# Fitting a nanobody to an archaeal riboflavin kinase

This site on an archaeal riboflavin kinase poses a mixed chemical problem. An acidic helix lies beside greasy side chains, exposed strand backbone and basic residues, so a binder must cover nonpolar surface without stranding polar groups. Every structure and outcome here is a model's prediction, not a laboratory measurement.

Target: MMVRIRGKVFSGKGEGKHYLKKSEYREFFSELLGGSVYPGTLNLRLAQKWGELKNWSSYKPKSYGKIFYKLGKLHQRDLSIPIVLVRPVLTDYEEKIIEVVARQHLKKELNLHDGDVVTIE

Starting nanobody: EVQLVESGGGLVQPGGSLRLSCAASGVTGRIYVAGWFRQAPGKGREFVATHRTDGGTSRTNYADSVKGRFTISRDNAGNSVYLQMNSLRAEDTAVYYCLFTAVDYRDPYNVYWYWGQGTQVTVSS

Predicted complex (target, then binder):
């Protein structure tokens, strides 16, 4: 059973491009999402700690740090977009923060601004 | 509807071999990636291997821990995926899940994920 959670959009220390610049991560997410991913992440602040969500998967690329991820959908208005929720092991982000990878440029496609709330399941 | 049938798990001694199979039926859309993931008790599900077909070219990707020991393959129709596991070790003990990623024919940004129910692999003396 999928869990629906809400996340608030914020602008972090830039895009998640430091790890999406690595082909190993980018290719892995592109495999999961059925095509080339947008080379940036959407940052969300959750109402709960990321670790309280269940059923995380992991991926450890040969050359870089391990990440946790979940496959899901981001809902906003009448749109439902396939996404990957990402929590890198080596991140400095607070426990309620996750990054979202998608094929679309989510901020542009959904006209999102900081403070906007989206639903994830 | 969509059905995934996994098979080939079991109990094997270290150094042994097993061949996992996963057959999909009823999938609507183009199967883009087929793969294997595994989950040991008390741990999260981890990536093992994927086989991707993209414009007539196939590519494989393996977790570093299994590279050289495991081989992923698909049948010609692409509805079945296999994992040949050789030189098995105790740390390979896990429930193995197949995954098919299918892309919608009408909307190439719409993706469906189909997971198998899992098959147990136990490597023990």
């Amino acid at each position: 059973m999928m869990v629906r959670i809400r996340g608030k959009v914020f602008s972090g220390k830039g895009e998640g491009k430091h790890y999406l610049k690595k082909s190993e991560y980018r290719e892995f997410f592109s495999e999961l999402l059925g095509g080339s991913v947008y080379p940036g992440t959407l940052n969300l602040r959750l109402a709960q700690k990321w670790g309280e969500l269940k059923n995380w998967s992991s991926y450890k690329p040969k050359s870089y740090g391990k990440i946790f991820y979940k496959l899901g959908k981001l809902h906003q208005r009448d749109l439902s977009i396939p996404i990957v929720l990402v929590r890198p092991v080596l991140t400095d982000y607070e426990e309620k923060i996750i990054e979202v990878v998608a094929r679309q440029h989510l901020k542009k496609e959904l006209n999102l601004h900081d403070g906007d709330v989206v639903t994830i399941e | 509807e969509v059905q995934l049938v996994e098979s080939g798990g079991g109990l094997v001694q270290p150094g042994g071999s097993l061949r996992l199979s996963c057959a999909a039926s009823g999938v609507t859309g183009r199967i883009y990636v087929a793969g294997w993931f595994r989950q040991a008790p008390g741990k999260g599900r981890e990536f093992v291997a994927t086989h991707r077909t993209d414009g007539g070219t196939s590519r494989t990707n393996y977790a570093d821990s299994v590279k050289g020991r495991f081989t992923i393959s698909r049948d010609n129709a692409g509805n079945s995926v296999y994992l040949q596991m050789n030189s098995l070790r105790a740390e390979d003990t896990a429930v193995y899940y197949c995954l098919f990623t299918a892309v919608d024919y009408r909307d190439p940004y719409n993706v469906y994920w189909y997971w198998g129910q899992g098959t147990q692999v136990t490597v023990s003396s």

Numbering is sequential along each chain, rather than by an antibody scheme. Each mutant is compared with the parent sequence, meaning the best design so far.

## T50D/Y109H

Q: What is T50D/Y109H likely to do to binding?

A: Likely diminish it greatly, leaving no reliable pose. In the parent, binder Thr50 (CDR2) hydrogen-bonds to target Glu31, and binder Tyr109 (CDR3) rests against target Arg103 and Gln104. Aspartate may upset the fit beside Glu31 and adds like charge, but either change could be responsible.

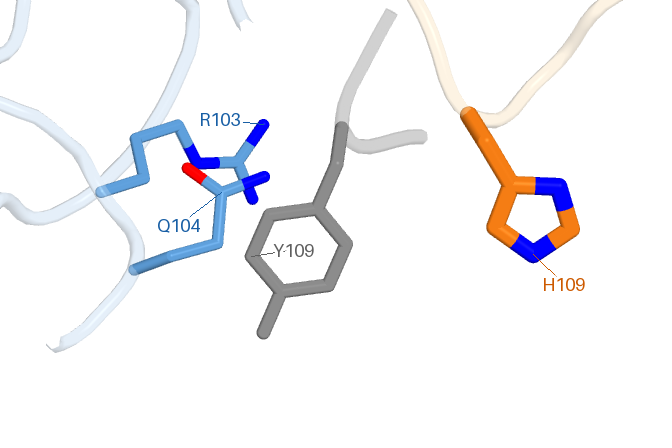
Y109H near target Arg103 and Gln104, overlaid on the earlier pose, with the old side chain gray, the new orange and the target blue. Dashes in these pictures mark polar contacts in a single prediction; the text follows the consensus of the predictions, so the two can differ.

## V103Q/V111I

Q: Would swapping the parent sequence for V103Q/V111I improve our hit?

A: No, a large predicted setback, with no dependable placement. In CDR3, binder Val103 grazes target Gly34, while binder Val111 sits against target Leu33 and Pro82 and makes a backbone hydrogen bond to Lys73. Isoleucine may crowd that spot.

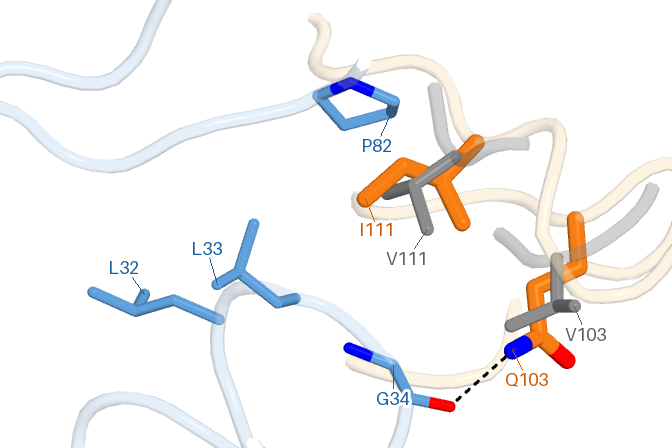
V111I and V103Q with target Leu32, Leu33, Gly34 and Pro82.

## T50R/W113H

Q: If T50R/W113H were made, would binding suffer?

A: Yes, severely in the model, which finds no convincing pose. Binder Trp113 (CDR3) covers target Leu33, Leu71, Gly72, Lys73 and Pro82 and hydrogen-bonds to the Leu32 backbone. Histidine is probably too small for this, and arginine may not fit Thr50's place despite complementing target Glu31.

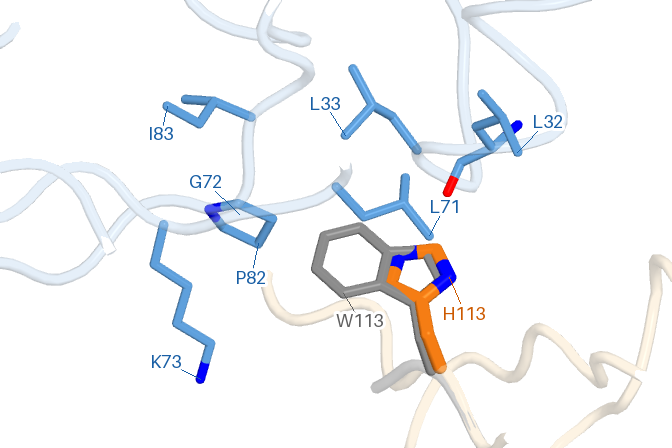
W113H amid target Leu32, Leu33, Leu71, Lys73 and Pro82.

## Y32K/P108G

Q: For binding, is Y32K/P108G an upgrade or a downgrade?

A: A steep predicted downgrade, and the pose becomes uncertain. The mutant gives up binder Tyr32's ring (CDR1), which lies on target Glu31 and Gly34. Glycine may also loosen CDR3 where binder Pro108 makes a backbone hydrogen bond to target Arg103.

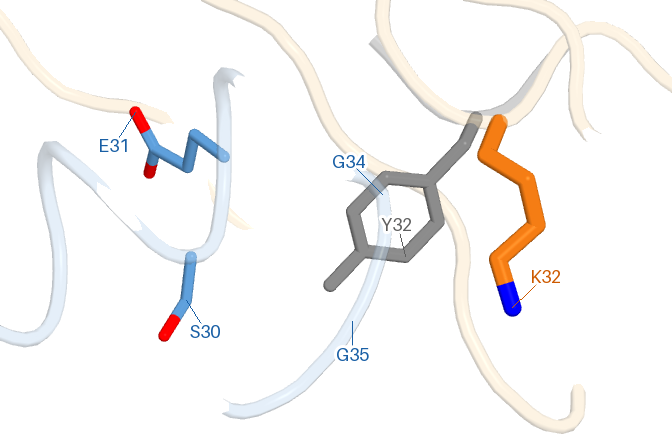
Y32K beside target Ser30, Glu31, Gly34 and Gly35.

## D107N/N110Q

Q: Hypothetically, would D107N/N110Q make binding worse or better?

A: Better, by prediction, so this becomes the parent sequence. The contacts at these CDR3 positions don't explain why. Binder residue 107 has no lasting target contact in either form, and Gln110 only brushes target Lys73, where Asn110 brushed Lys73 and Pro82.

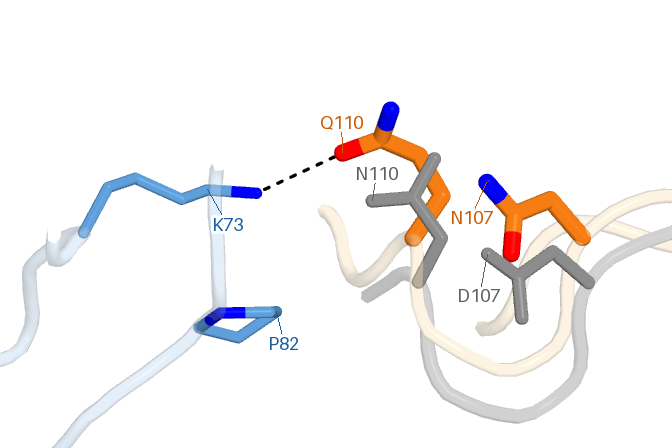
N110Q and D107N with target Lys73 and Pro82.

## V33I/Y109F

Q: Does V33I/Y109F damage binding?

A: It does; modelled binding suffers badly. Binder Ile33 (CDR1) keeps valine's contact with target Glu31, while the ring at binder position 109 shifts from target Gln104 to Arg103. Framework Phe47 loses its backbone hydrogen bond to target Ser58, suggesting a disturbance beyond the changed sites.

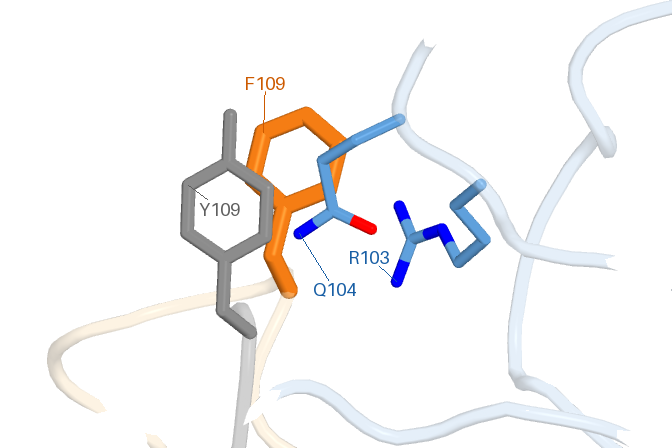
Y109F next to target Arg103 and Gln104.

## R52F/Y109W

Q: How is R52F/Y109W likely to affect binding?

A: Likely diminish it sharply, with no trustworthy pose. In this parent, binder Arg52 (CDR2) lies against target Glu31 and forms a salt bridge with Glu27, which phenylalanine cannot make. Tryptophan also adds bulk where binder Tyr109 meets target Gln104.

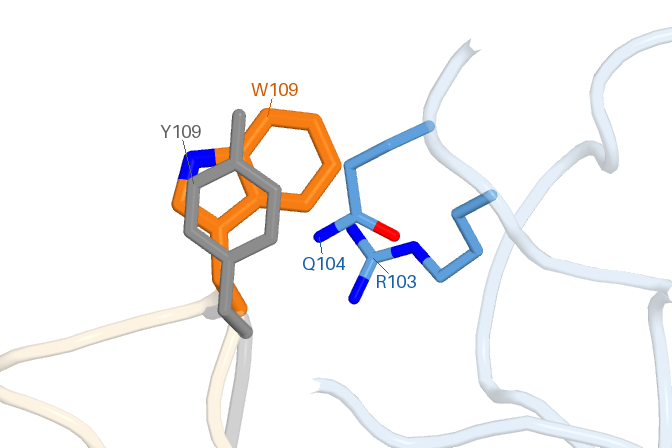
Y109W alongside target Arg103 and Gln104.

## T50N/V103Y

Q: Would replacing the parent sequence with T50N/V103Y improve our hit?

A: No, a major computed setback, without a settled pose. Asparagine can donate a hydrogen bond but may not meet target Glu31 as binder Thr50 does. Tyrosine could also be too large where binder Val103 skims target Gly34.

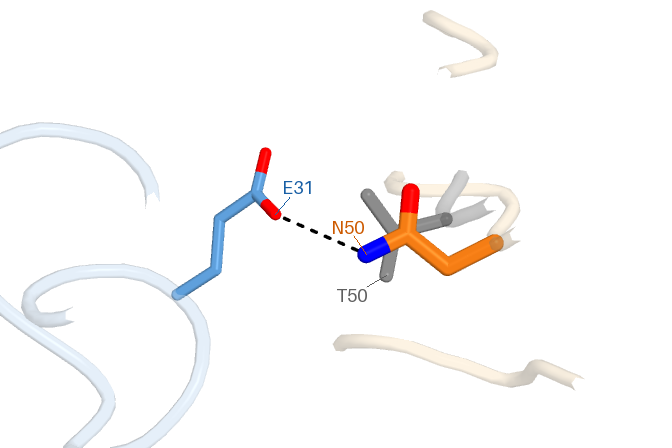
T50N near target Glu31.

## A102V/Y109L

Q: Would binding suffer under A102V/Y109L?

A: No, predicted binding improves, and both changes carry forward. Binder Leu109 contacts target Arg103 as well as Gln104, perhaps fitting their hydrocarbon stretches better than tyrosine. Binder Gln110 now hydrogen-bonds to the target's Ser80 backbone and leans on Pro82. CDR3 position 102 has no stable target contact before or after, but could influence loop shape.

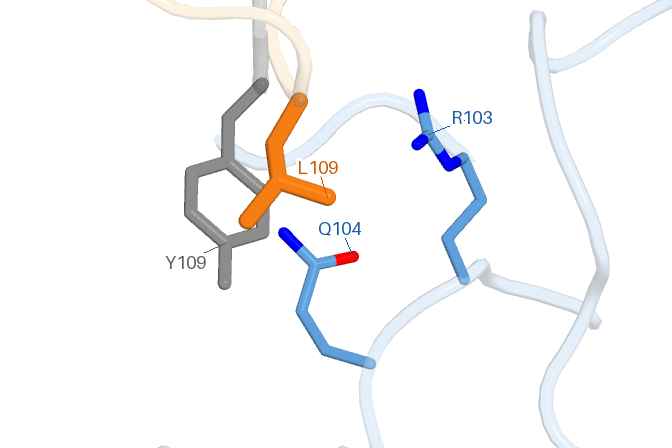
Y109L with target Arg103 and Gln104.

## G55D/T101V

Q: Is G55D/T101V an upgrade or a downgrade?

A: A predicted upgrade, and the new parent sequence. Binder Thr101 (CDR3) only skirts target Glu31, Leu32 and Gly34, whereas Val101 settles against Leu32. Trading a hydroxyl for a methyl plausibly suits that greasy neighbor. CDR2 position 55 holds no consistent target contact either way, though its contribution cannot be excluded.

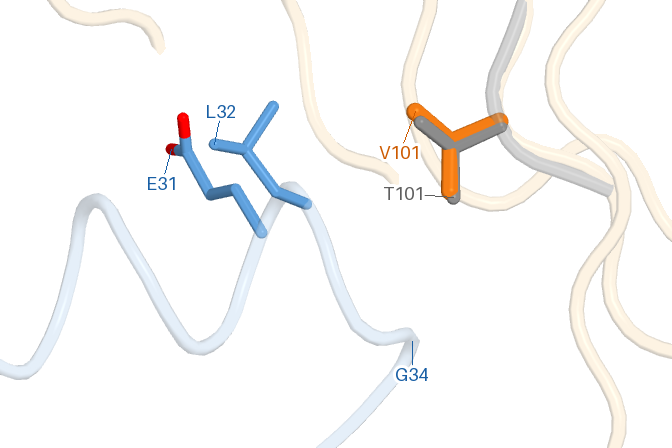
T101V beside target Glu31, Leu32 and Gly34.

## V101T/L109Q

Q: Would V101T/L109Q make this a worse binder or a better one?

A: Worse, in the model. Binder Gln109 replaces leucine's packing with hydrogen bonds to target Arg103 and Gln104, but Thr101 loses close contact with target Leu32. Binder Val103 and Val111 also slip off target Gly34 and Leu33, respectively. The new bonds apparently fail to repay the lost packing.

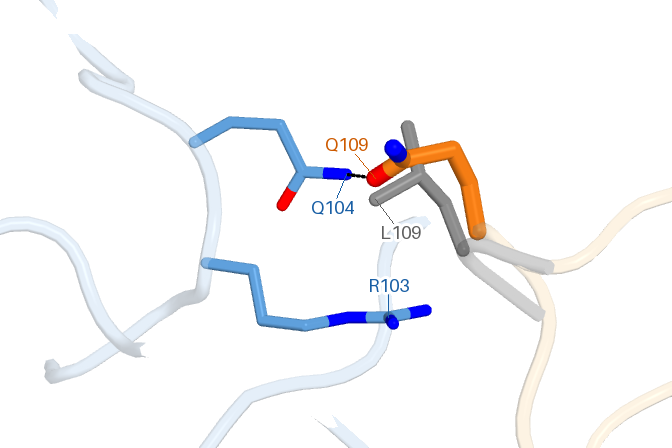
L109Q next to target Arg103 and Gln104.

## Y32F/V33L

Q: Does Y32F/V33L harm binding?

A: It doesn't; predicted binding is about level, and the parent stays. Binder Phe32 still lies on target Glu31 and Gly34, and binder Leu33 keeps valine's contact with Glu31. The tyrosine hydroxyl appears dispensable.

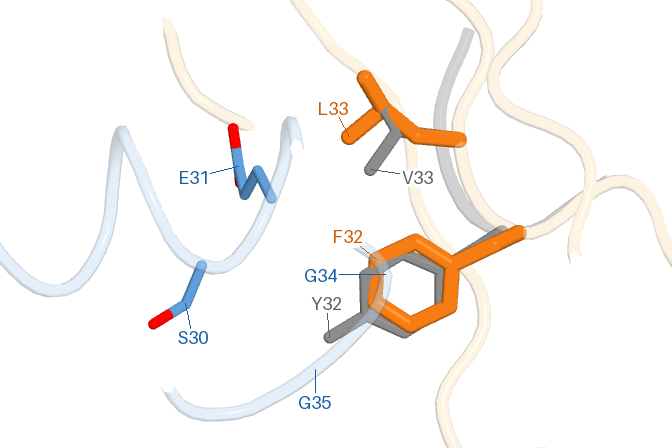
Y32F and V33L with target Ser30, Glu31, Gly34 and Gly35.

## L109A/Q110L

Q: What is L109A/Q110L likely to do to binding?

A: Likely little, so the parent stays. Binder Ala109 scarcely reaches target Arg103 and Gln104, and Leu110 loses glutamine's contacts with target Lys73, Ser80 and Pro82. Binder Trp113 and Trp115 also lose packing on target Lys73 and Leu71, respectively. These losses leave the unchanged outcome unexplained.

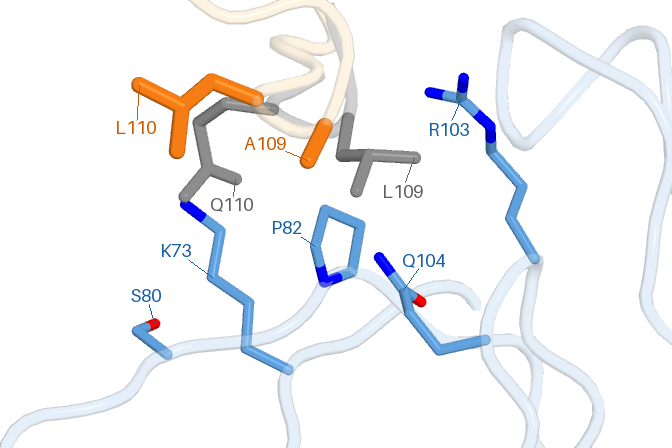
L109A and Q110L among target Lys73, Ser80, Pro82, Arg103 and Gln104.

## V103I/W113Q

Q: Would trading the parent sequence for V103I/W113Q improve our hit?

A: No, a large predicted setback. Binder Ile103 still meets target Gly34, and binder Val111 now joins it. Binder Gln113 keeps the hydrogen bond to the target's Leu32 backbone, but of tryptophan's packing partners retains only Leu71. Binder Leu109 and Gln110 shed contacts too. The broad ring probably matters more than its hydrogen bond.

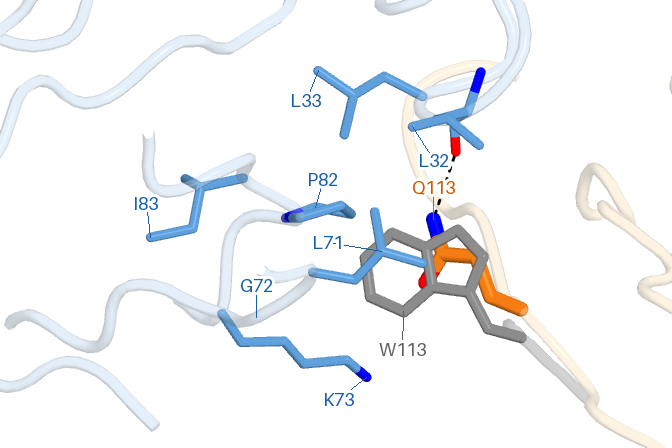
W113Q amid target Leu32, Leu33, Leu71, Lys73 and Pro82.

## T50S/V101P

Q: If T50S/V101P were made, would binding suffer?

A: Yes, modelled binding suffers greatly. Binder Ser50 preserves the hydrogen bond to target Glu31, but Pro101 loses valine's packing on target Leu32, and binder Lys67 comes near the like-charged target Lys62. Proline may distort CDR3, or threonine's methyl may be missed.

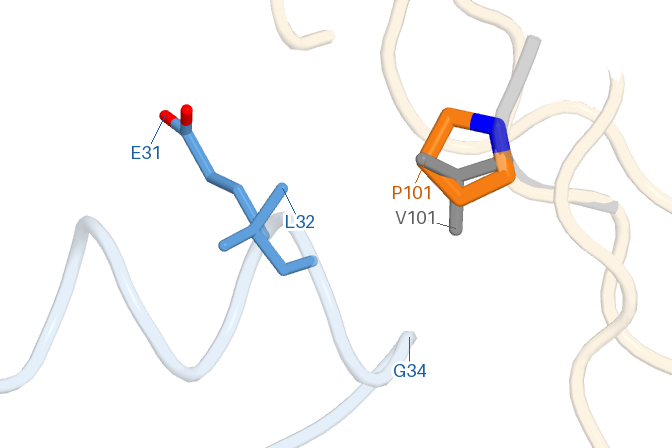
V101P near target Glu31 and Leu32.

## Y32W/L109I

Q: For binding, is Y32W/L109I an upgrade or a downgrade?

A: Neither; a predicted sideways move, and the parent stays. Binder Trp32 adds contact with target Gly35 and hydrogen bonds to the Ser30 and Glu31 backbone. Binder Ile109 trades leucine's packing for a backbone hydrogen bond to target Arg103, while Gln110 leaves target Pro82. Gains and losses may cancel.

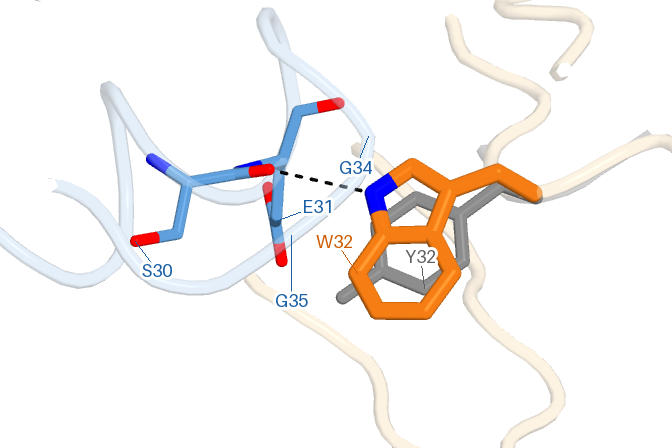
Y32W beside target Ser30, Glu31, Gly34 and Gly35.

## What this target wants

The best design carries G55D/T101V/A102V/D107N/Y109L/N110Q. It is predicted to bind far better than the start, with a confidently modelled interface.

Final nanobody: EVQLVESGGGLVQPGGSLRLSCAASGVTGRIYVAGWFRQAPGKGREFVATHRTDDGTSRTNYADSVKGRFTISRDNAGNSVYLQMNSLRAEDTAVYYCLFVVVDYRNPLQVYWYWGQGTQVTVSS

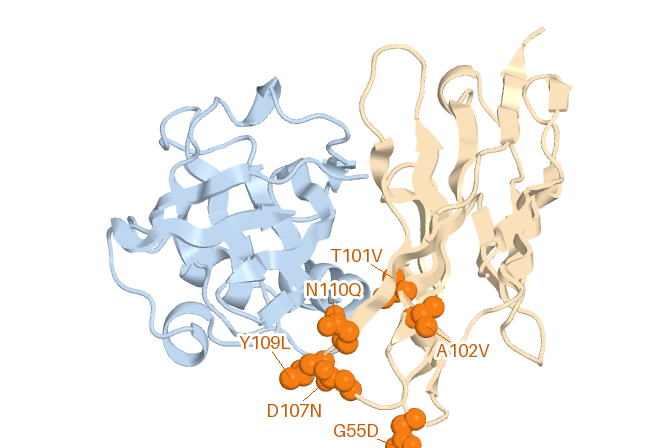
The whole final complex, target pale blue and binder pale orange, with changed side chains as orange spheres.

Changes came in pairs, so single-position preferences are inferences. The predictions favor a nonpolar CDR3: Trp113 across target Leu33, Leu71 and Pro82, Val111 beside it, and Val101 on target Leu32. Binder position 109 appears to suit an aliphatic side chain, with leucine retained and alanine or isoleucine tolerated.

Along the target's acidic helix, they favor binder Thr50 bonding to Glu31, Arg52 pairing with Glu27, and an aromatic ring at binder position 32. Framework Arg45 and Phe47, never varied, make backbone hydrogen bonds to target Ser58.

The predictions argue against shrinking binder Trp113, replacing Thr50 or Arg52, enlarging Val103 or Val111, putting glycine at 108, or using threonine or proline at 101. Extra hydrogen bonds that come at the expense of packing bring no computed gain here.